# Side-chain swaps in a nanobody against benzil reductase

Target, benzil reductase ((S)-benzoin forming): MIPLRRILIWISGASAGLGAALAATIPFENAELVDISRRGGTPGAQHVAADLADPESWPLVDKDFRQRIEAGDPELVVFIHNAGTLTPLGSADRVDTQQYTRNVLLNSAAALVLGHSFLSALSGRNCEQHLIMVSSGAAMRPHEGEASYCAAKAGIDQWVRTVGLEQRHRSPGCRVISVSPGSIDTDMQAELRASSPDEVPVSQRFREMEALGQLAKPEIVARTIWSLLDRDLETGAVLHIRDVT

Starting nanobody (VHH, 125 residues): QVQLQESGGGLVQAGGSLRLSCAASGRTSSIKAMGWFRQAPGKEREFVATITFLLGTTYYTDSVKGRFTISRDNAKNTVYLQMNSLKPDDTAVYYCAAKTFSQGGFISEESYDYWGQGTQVTVSS

Structure prediction before any mutation:
């Protein structure tokens, strides 16, 4: 008898930067990949067209989790929540209100709601389950001009710690990890480097890192993130990529 | 329901080699890792080596690194422990263990829910 093997992978923001590198470095030959993004464009991926700054789109993601998990008997399910935005950069009292609201919804609220939807869809399932939240050093250190981003990433880290405590007593439970990927050569990093150091002082440090060739290659970071699936870690771990390498 | 059967133990002189095998049967599709623990007389059981089934990652306790190699037959649910440069301190009952829990680590005894009967390895000086 030939066993049915089904591997489901969702990556939010899989069309560019680290998300594209994650999609391109999946360590399984027969994985079904779903890109959760506004526009799609990830090679080989199915697409859930969702604007994660819009709460009306979150039920679309919830439905996709449930339908794909219910439609088969998956052996492995993985969700990597990578989507995020730096817009708007600037002092909290001076940024555009509509852009700031979208930032909070996308970076903070969507992360927690999608995490909840993924876990809820897996309730009672016996497959191997992984949830990886892409975090940032901004979770641990304040960066002027990035107040909502810093708060979102700190909130994600604490959510992961809390959910990890809940999940470690489940059978089988979901392995929930937060990982800060470091300074990667991506368009998001380039946007940060192009911002004014008067408003975003960390931009100067990242310009210096770029000039010194110190930005990591997305493919290397992505492969390291994939290795976390078999890393000797407890569920609820919050780590920086350099602590793995 | 996972059953584990060890083989390959025995008596060997110091500096010699042995190869342990562990075959898994039953609900083998649920296995996340298989490895080896050992218990010397009067001591607590300790971790030796494990291999993960998802990515093939290997872990070793420090005292066996460079001497022992764990491997898996991809076509079978069988793992092997090649033990080279054996020392009298390696004398123990060696237990195969399988992990089916999704969470937890790979090197802790409590992470493993199925166990073999053990096979004796004796290293004479």
């Amino acid at each position: 008898m030939i066993p049915l093997r089904r591997i489901l992978i969702w990556i939010s923001g899989a069309s560019a930067g680290l998300g594209a590198a994650l999609a391109a470095t999946i360590p399984f030959e027969n994985a079904e990949l779903v890109d959760i993004s506004r526009r799609g464009g990830t090679p080989g991926a199915q697409h859930v067209a969702a604007d994660l700054a819009d709460p009306e789109s979150w039920p679309l993601v919830d439905k996709d989790f449930r339908q794909r998990i219910e439609a088969g008997d998956p052996e492995l399910v993985v969700f990597i929540h990578n989507a995020g935005t730096l817009t708007p950069l600037g002092s909290a009292d001076r940024v555009d209100t509509q852009q700031y609201t979208r930032n909070v919804l996308l970076n903070s609220a969507a992360a927690l709601v999608l995490g909840h939807s993924f876990l809820s869809a897996l309730s009672g399932r016996n497959c191997e389950q992984h949830l990886i939240m892409v975090s940032s050093g901004a979770a641990m250190r304040p960066h002027e001009g990035e107040a909502s981003y810093c708060a979102a990433k700190a909130g994600i880290d604490q959510w992961v710690r809390t959910v990890g405590l809940e999940q470690r007593h489940r059978s089988p439970g979901c392995r929930v990890i937060s990982v800060s990927p470091g300074s990667i050569d991506t368009d998001m990093q380039a946007e940060l480097r192009a911002s004014s150091p008067d408003e975003v002082p960390v931009s100067q440090r990242f310009r210096e890192m770029e000039a010194l060739g110190q930005l990591a290659k997305p493919e290397i970071v992505a492969r390291t993130i994939w290795s976390l699936l078999d890393r000797d870690l407890e569920t609820g771990a919050v780590l920086h990529i350099r602590d793995v390498t | 329901q996972v059953q584990l059967q060890e083989s390959g133990g025995g008596l060997v002189q110091a500096g010699g080699s042995l190869r342990l095998s562990c075959a898994a049967s039953g609900r083998t599709s649920s296995i996340k890792a298989m490895g080896w623990f050992r218990q010397a007389p009067g001591k607590e059981r300790e971790f030796v080596a494990t291999i993960t089934f998802l990515l093939g990652t290997t872990y070793y306790t420090d005292s066996v690194k460079g001497r022992f190699t764990i491997s898996r037959d991809n076509a079978k649910n069988t793992v092997y422990l090649q033990m080279n440069s054996l020392k009298p301190d390696d004398t123990a009952v060696y237990y195969c263990a399988a992990k089916t829990f999704s969470q937890g680590g790979f090197i802790s005894e409590e992470s493993y829910d199925y166990w073999g009967q053990g096979t004796q390895v004796t290293v004479s000086s």

Numbering is sequential along each chain and follows no antibody scheme. The site combined a hydrophobic patch (target P27, F28, L76 and L229) with a charged stretch (target D230, R231 and D232). In the binder's CDR2, L54 and L55 covered the patch, while T52 and Y59 hydrogen-bonded to the charged stretch. In CDR3, F106 and I107 lay against the same stretch and Q103 reached target R168 and T235. K32 of CDR1 rested on target E128.

All structures and effects on binding described here came from computation, not experiment. Each candidate was made from the best design at that point, called the parent.

## G to A at position 56

The swap of G to A at position 56 was annotated as affinity-neutral in the prediction, and the parent was kept. Both residues only grazed target D230, so the added methyl group found little to engage. Binder K32 lost its contact with target E128 at no evident cost.

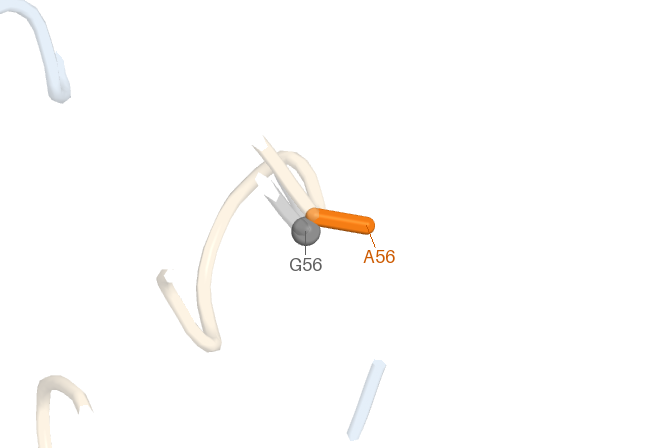
G to A at position 56, with the old residue gray and the new one orange; target residues, blue in close-ups, are too distant to appear. In every panel, a dashed line is a polar contact in that particular model; the discussion ignores those that don't recur across predictions.

## F to S at position 101

Carrying F to S at position 101, the binder was improved in predicted binding and became the parent. Neither residue touched the target steadily. Nearby, binder Q103 gained a hydrogen bond to the backbone of target Q167 and lost its packing against T235. The contacts did not clearly explain the gain, which may reflect a shift in CDR3.

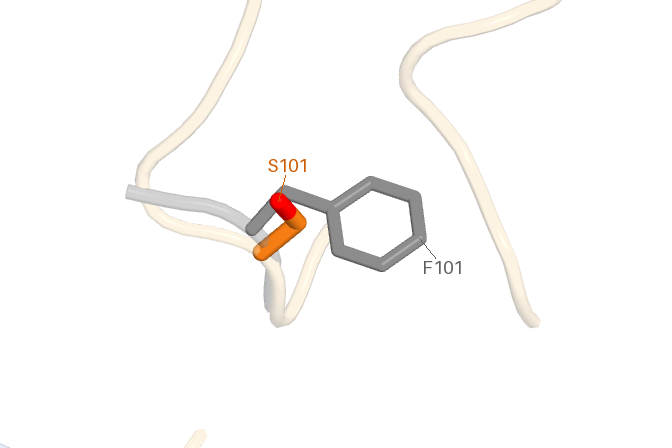
F to S at position 101, with no target residue near enough to draw.

## S to R at position 102

With S to R at position 102, the binder was expected to bind far worse, and the swap was dropped. Serine had only brushed the target, whereas arginine formed salt bridges with target E128 and D230 and a hydrogen bond to the L229 backbone. However, binder K32, L54 and Q103 lost contacts with target E128, L76 and Q167, respectively. Accommodating the long side chain apparently cost more than its salt bridges returned.

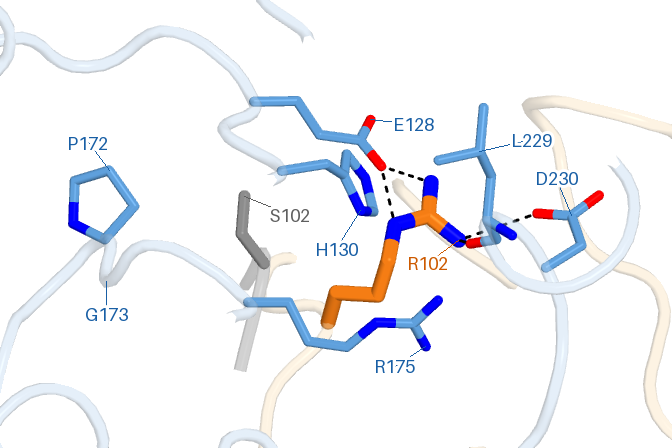
S to R at position 102, with target residues including E128, L229 and D230.

## L to N at position 55

The prediction marked L to N at position 55 as strongly affinity-reducing, so the parent stood. Leucine had rested against target P27, F28, S227 and D230, its backbone hydrogen-bonding to D230. The candidate could not be placed reliably on the target, plausibly because a polar amide is a poor cover for proline and phenylalanine rings.

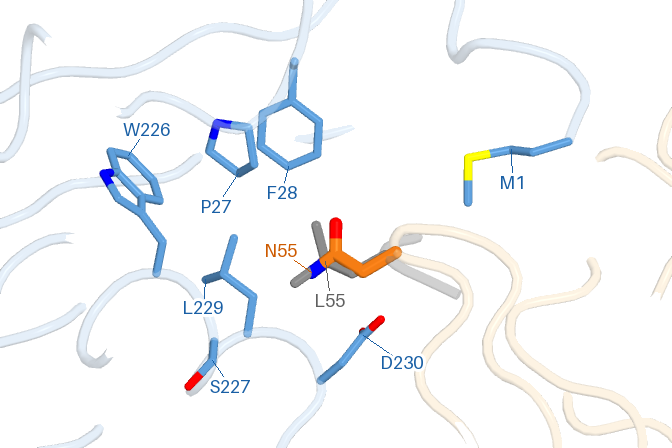
L to N at position 55, overlaid on the parent's pose beside target P27, F28, S227 and D230.

## S to E at position 102 and F to L at position 106

Carrying S to E at position 102 and F to L at position 106, the binder was greatly impaired in modelled binding and was set aside. Binder F106 had lain against target D230 and R231, but no dependable complex emerged for this candidate. Glutamate may have been repelled by target E128, or leucine may have failed to replace the ring's broad surface; the effects were not separated.

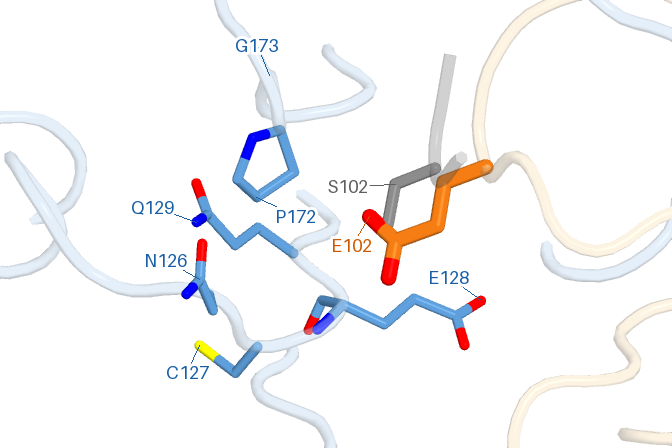
S to E at position 102, with target residues including E128, P172 and G173.

## L to Y at position 54 and G to Y at position 105

As for L to Y at position 54 with G to Y at position 105, predicted binding ended up far worse, and neither was kept. Binder L54 had nestled among target F28, L76 and L229, while binder G105 skimmed target D232. The new binding geometry was uncertain. Either tyrosine could have crowded the interface, and replacing glycine could also have restricted the loop.

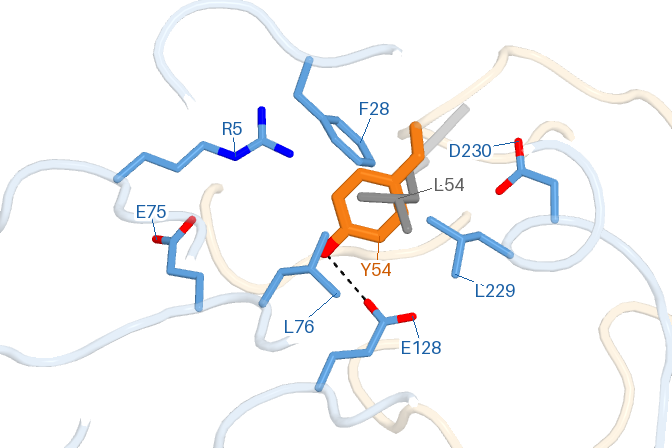
L to Y at position 54, with target residues including F28, L76 and L229.

## L to Q at position 55 and F to V at position 106

Together, L to Q at position 55 and F to V at position 106 were computed to be strongly affinity-reducing and were discarded. No trustworthy pose was available to show new contacts. Glutamine, like asparagine, would bring an amide to target P27 and F28, while valine would offer less surface to target D230 and R231. Either could have contributed.

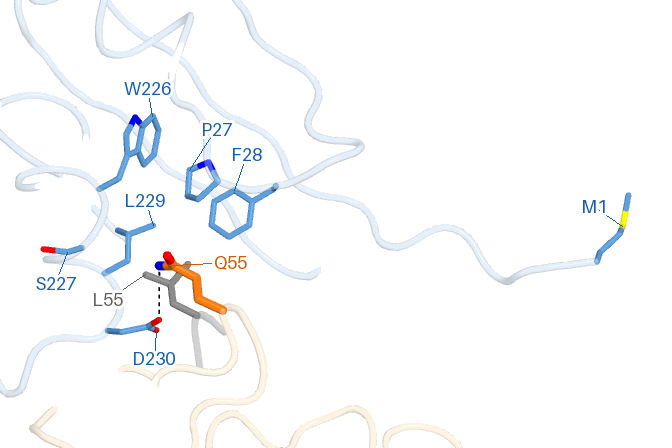
L to Q at position 55, with target residues including P27, F28 and D230.

## L to S at position 54 and F to Y at position 106

Carrying L to S at position 54 and F to Y at position 106, the binder was severely impaired in predicted binding, leaving the parent in place. Its position on the target was unresolved. Small, polar serine seemed unlikely to replace leucine against target F28, L76 and L229, although this candidate alone could not apportion the loss.

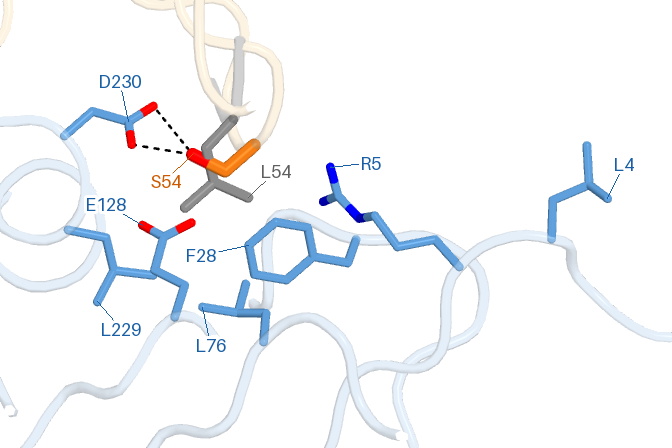
L to S at position 54, with target residues including F28, L76 and L229.

## Q to L at position 103

With Q to L at position 103, the binder was expected to bind better and became the parent. Glutamine had hydrogen-bonded to the backbone of target Q167 and touched R168 and G173. Leucine gave up that bond but extended the packing to target C174, R175 and T235. Elsewhere, binder Y59 met target R231, binder S102 met target E128, and the binder's G105 backbone bonded to target E234. The carbon-rich parts of arginine and threonine probably make this polar-looking region hospitable to leucine.

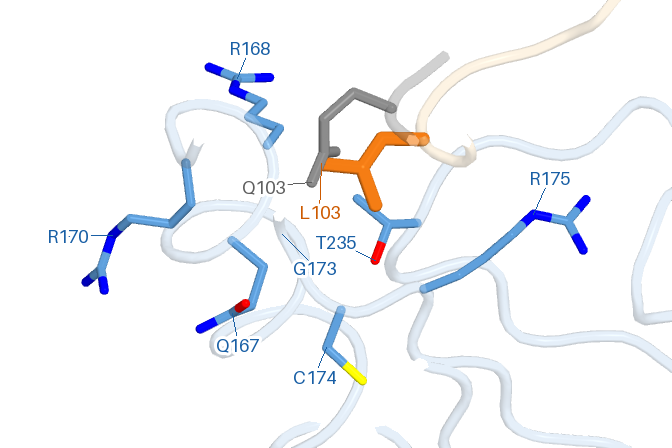
Q to L at position 103, with target residues including R168, C174, R175 and T235.

## L to G at position 103 and F to Y at position 106

The computed annotation for L to G at position 103 with F to Y at position 106 was strongly affinity-reducing, and the pair was dropped. Glycine retained none of leucine's steady contacts, whereas tyrosine kept those of phenylalanine and added packing against target D232. The backbone hydrogen bond of binder G105 moved from target E234 to D232. The missing leucine appeared the likelier cause.

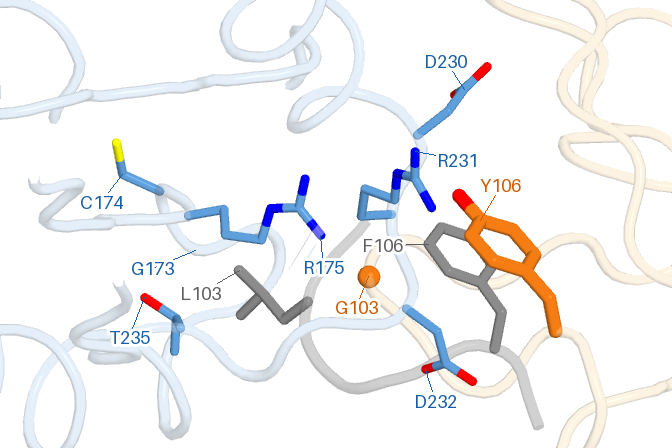
L to G at position 103 and F to Y at position 106, with target residues including R175, D230, R231 and T235.

## F to Y at position 106

Carrying only F to Y at position 106, the binder was essentially unchanged in predicted binding, and phenylalanine stayed. Both rings lay against target D230 and R231, and the backbone bond to target D232 persisted. This tolerance pointed to glycine at 103, and less directly serine at 54, as the harmful partners in the earlier pairs.

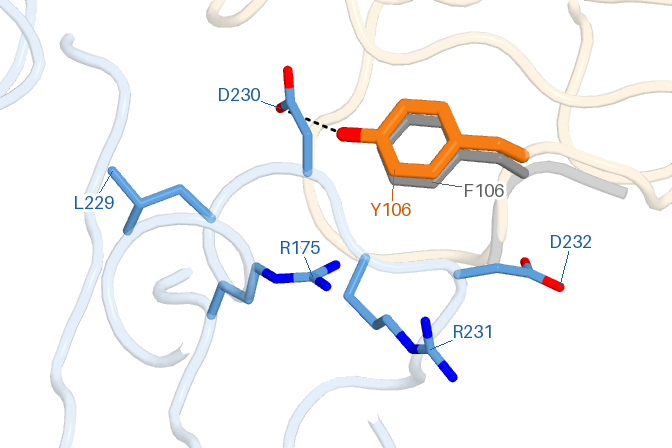
F to Y at position 106, with target residues including D230, R231 and D232.

## I to L at position 107

As for I to L at position 107, the binder was modelled to bind about as well as before, and isoleucine was retained. Both isomers leaned on target D232, suggesting that this contact was insensitive to where the side chain branched.

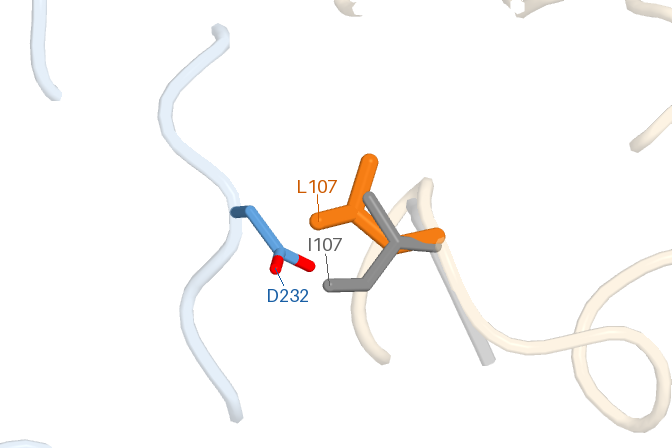
I to L at position 107, beside target D232.

## L to V at position 54

The swap of L to V at position 54 was predicted to be strongly affinity-reducing and was not adopted. Valine still touched target F28 and L229 and gained a backbone hydrogen bond to R5, but it no longer reached L76. Binder G105 also lost its bond to target E234. Hydrophobicity alone seemed insufficient: the patch apparently required leucine's length and shape.

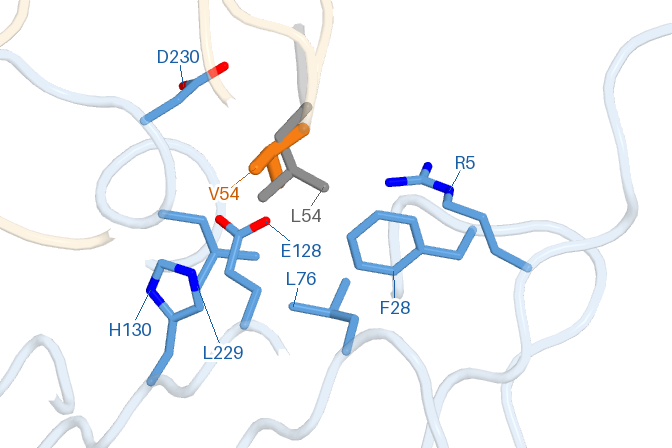
L to V at position 54, with target residues including R5, F28, L76 and L229.

## S to V at position 102 and G to D at position 104

Carrying S to V at position 102 and G to D at position 104, the binder was improved in computed binding, and both swaps went forward. Serine had contacted only target E128; valine added H130 and R175, with a backbone hydrogen bond to R175. Aspartate, like glycine, merely skirted the target. Binder L103 gained a backbone-to-backbone bond with target T235, while binder G105 lost its bond to target E234. The contacts suggested valine as the main contributor, but neither swap was tested alone.

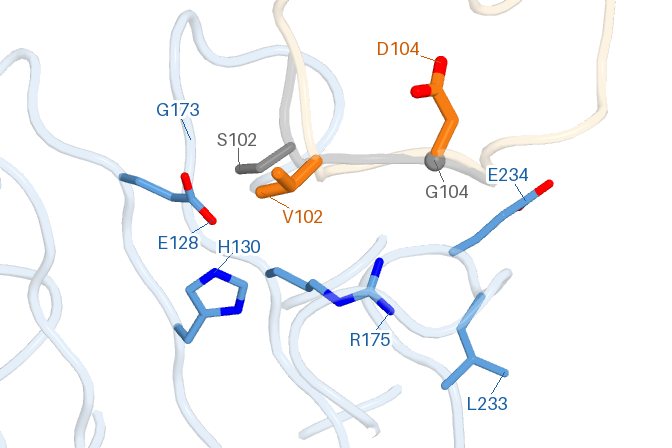
S to V at position 102 and G to D at position 104, with target residues including E128, H130, R175 and E234.

## D to F at position 104

With D to F at position 104, expected binding ended up about the same, and aspartate remained. Phenylalanine settled against target R168, whereas aspartate had only glanced off target R175, L233 and E234. Similar results from such different residues suggested that this position was permissive.

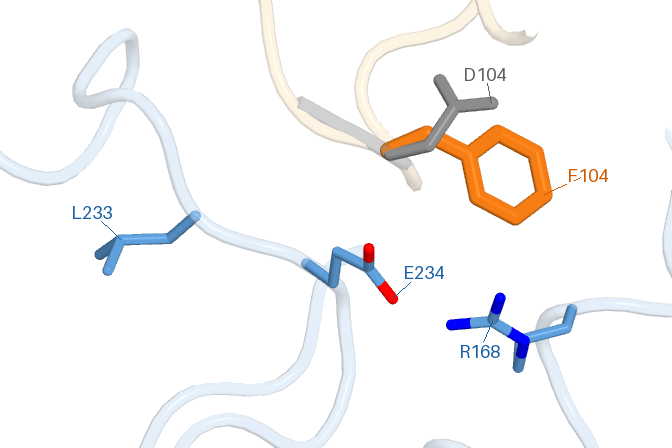
D to F at position 104, with target R168, L233 and E234.

## The resulting design

The best design carried F to S at position 101, S to V at position 102, Q to L at position 103 and G to D at position 104. It was predicted to bind far better than the starting nanobody. Its confidently modelled interface also included a salt bridge from binder K32 to target E128 and a hydrogen bond from binder T57 to target D230.

Final sequence: QVQLQESGGGLVQAGGSLRLSCAASGRTSSIKAMGWFRQAPGKEREFVATITFLLGTTYYTDSVKGRFTISRDNAKNTVYLQMNSLKPDDTAVYYCAAKTSVLDGFISEESYDYWGQGTQVTVSS

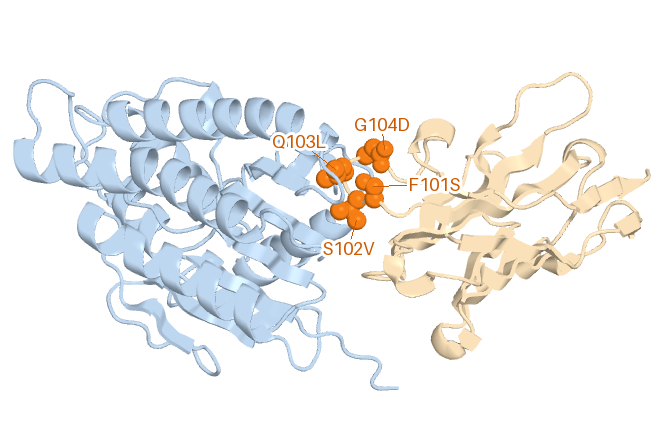
The final complex, with the target pale blue, the binder pale orange and the changed side chains as orange spheres.

## What the predictions favored

The predictions favored leucine at binder positions 54 and 55, covering the hydrophobic patch around target F28. In CDR3 they favored leucine at 103 against target R168, R175 and T235, probably valine at 102 beside target H130, and serine over phenylalanine at the noncontacting position 101. Either phenylalanine or tyrosine served at 106, isoleucine or leucine at 107, and aspartate or phenylalanine at 104. Binder T52, T57 and Y59 supplied hydrogen bonds around target D230 and D232 but were never varied.

The choices to avoid, by these predictions, were a shorter side chain at 54, a polar amide at 55, glycine at 103 and arginine at 102. Despite the site's many charges, well-fitted nonpolar side chains appeared to serve it better than the added salt bridges of that arginine.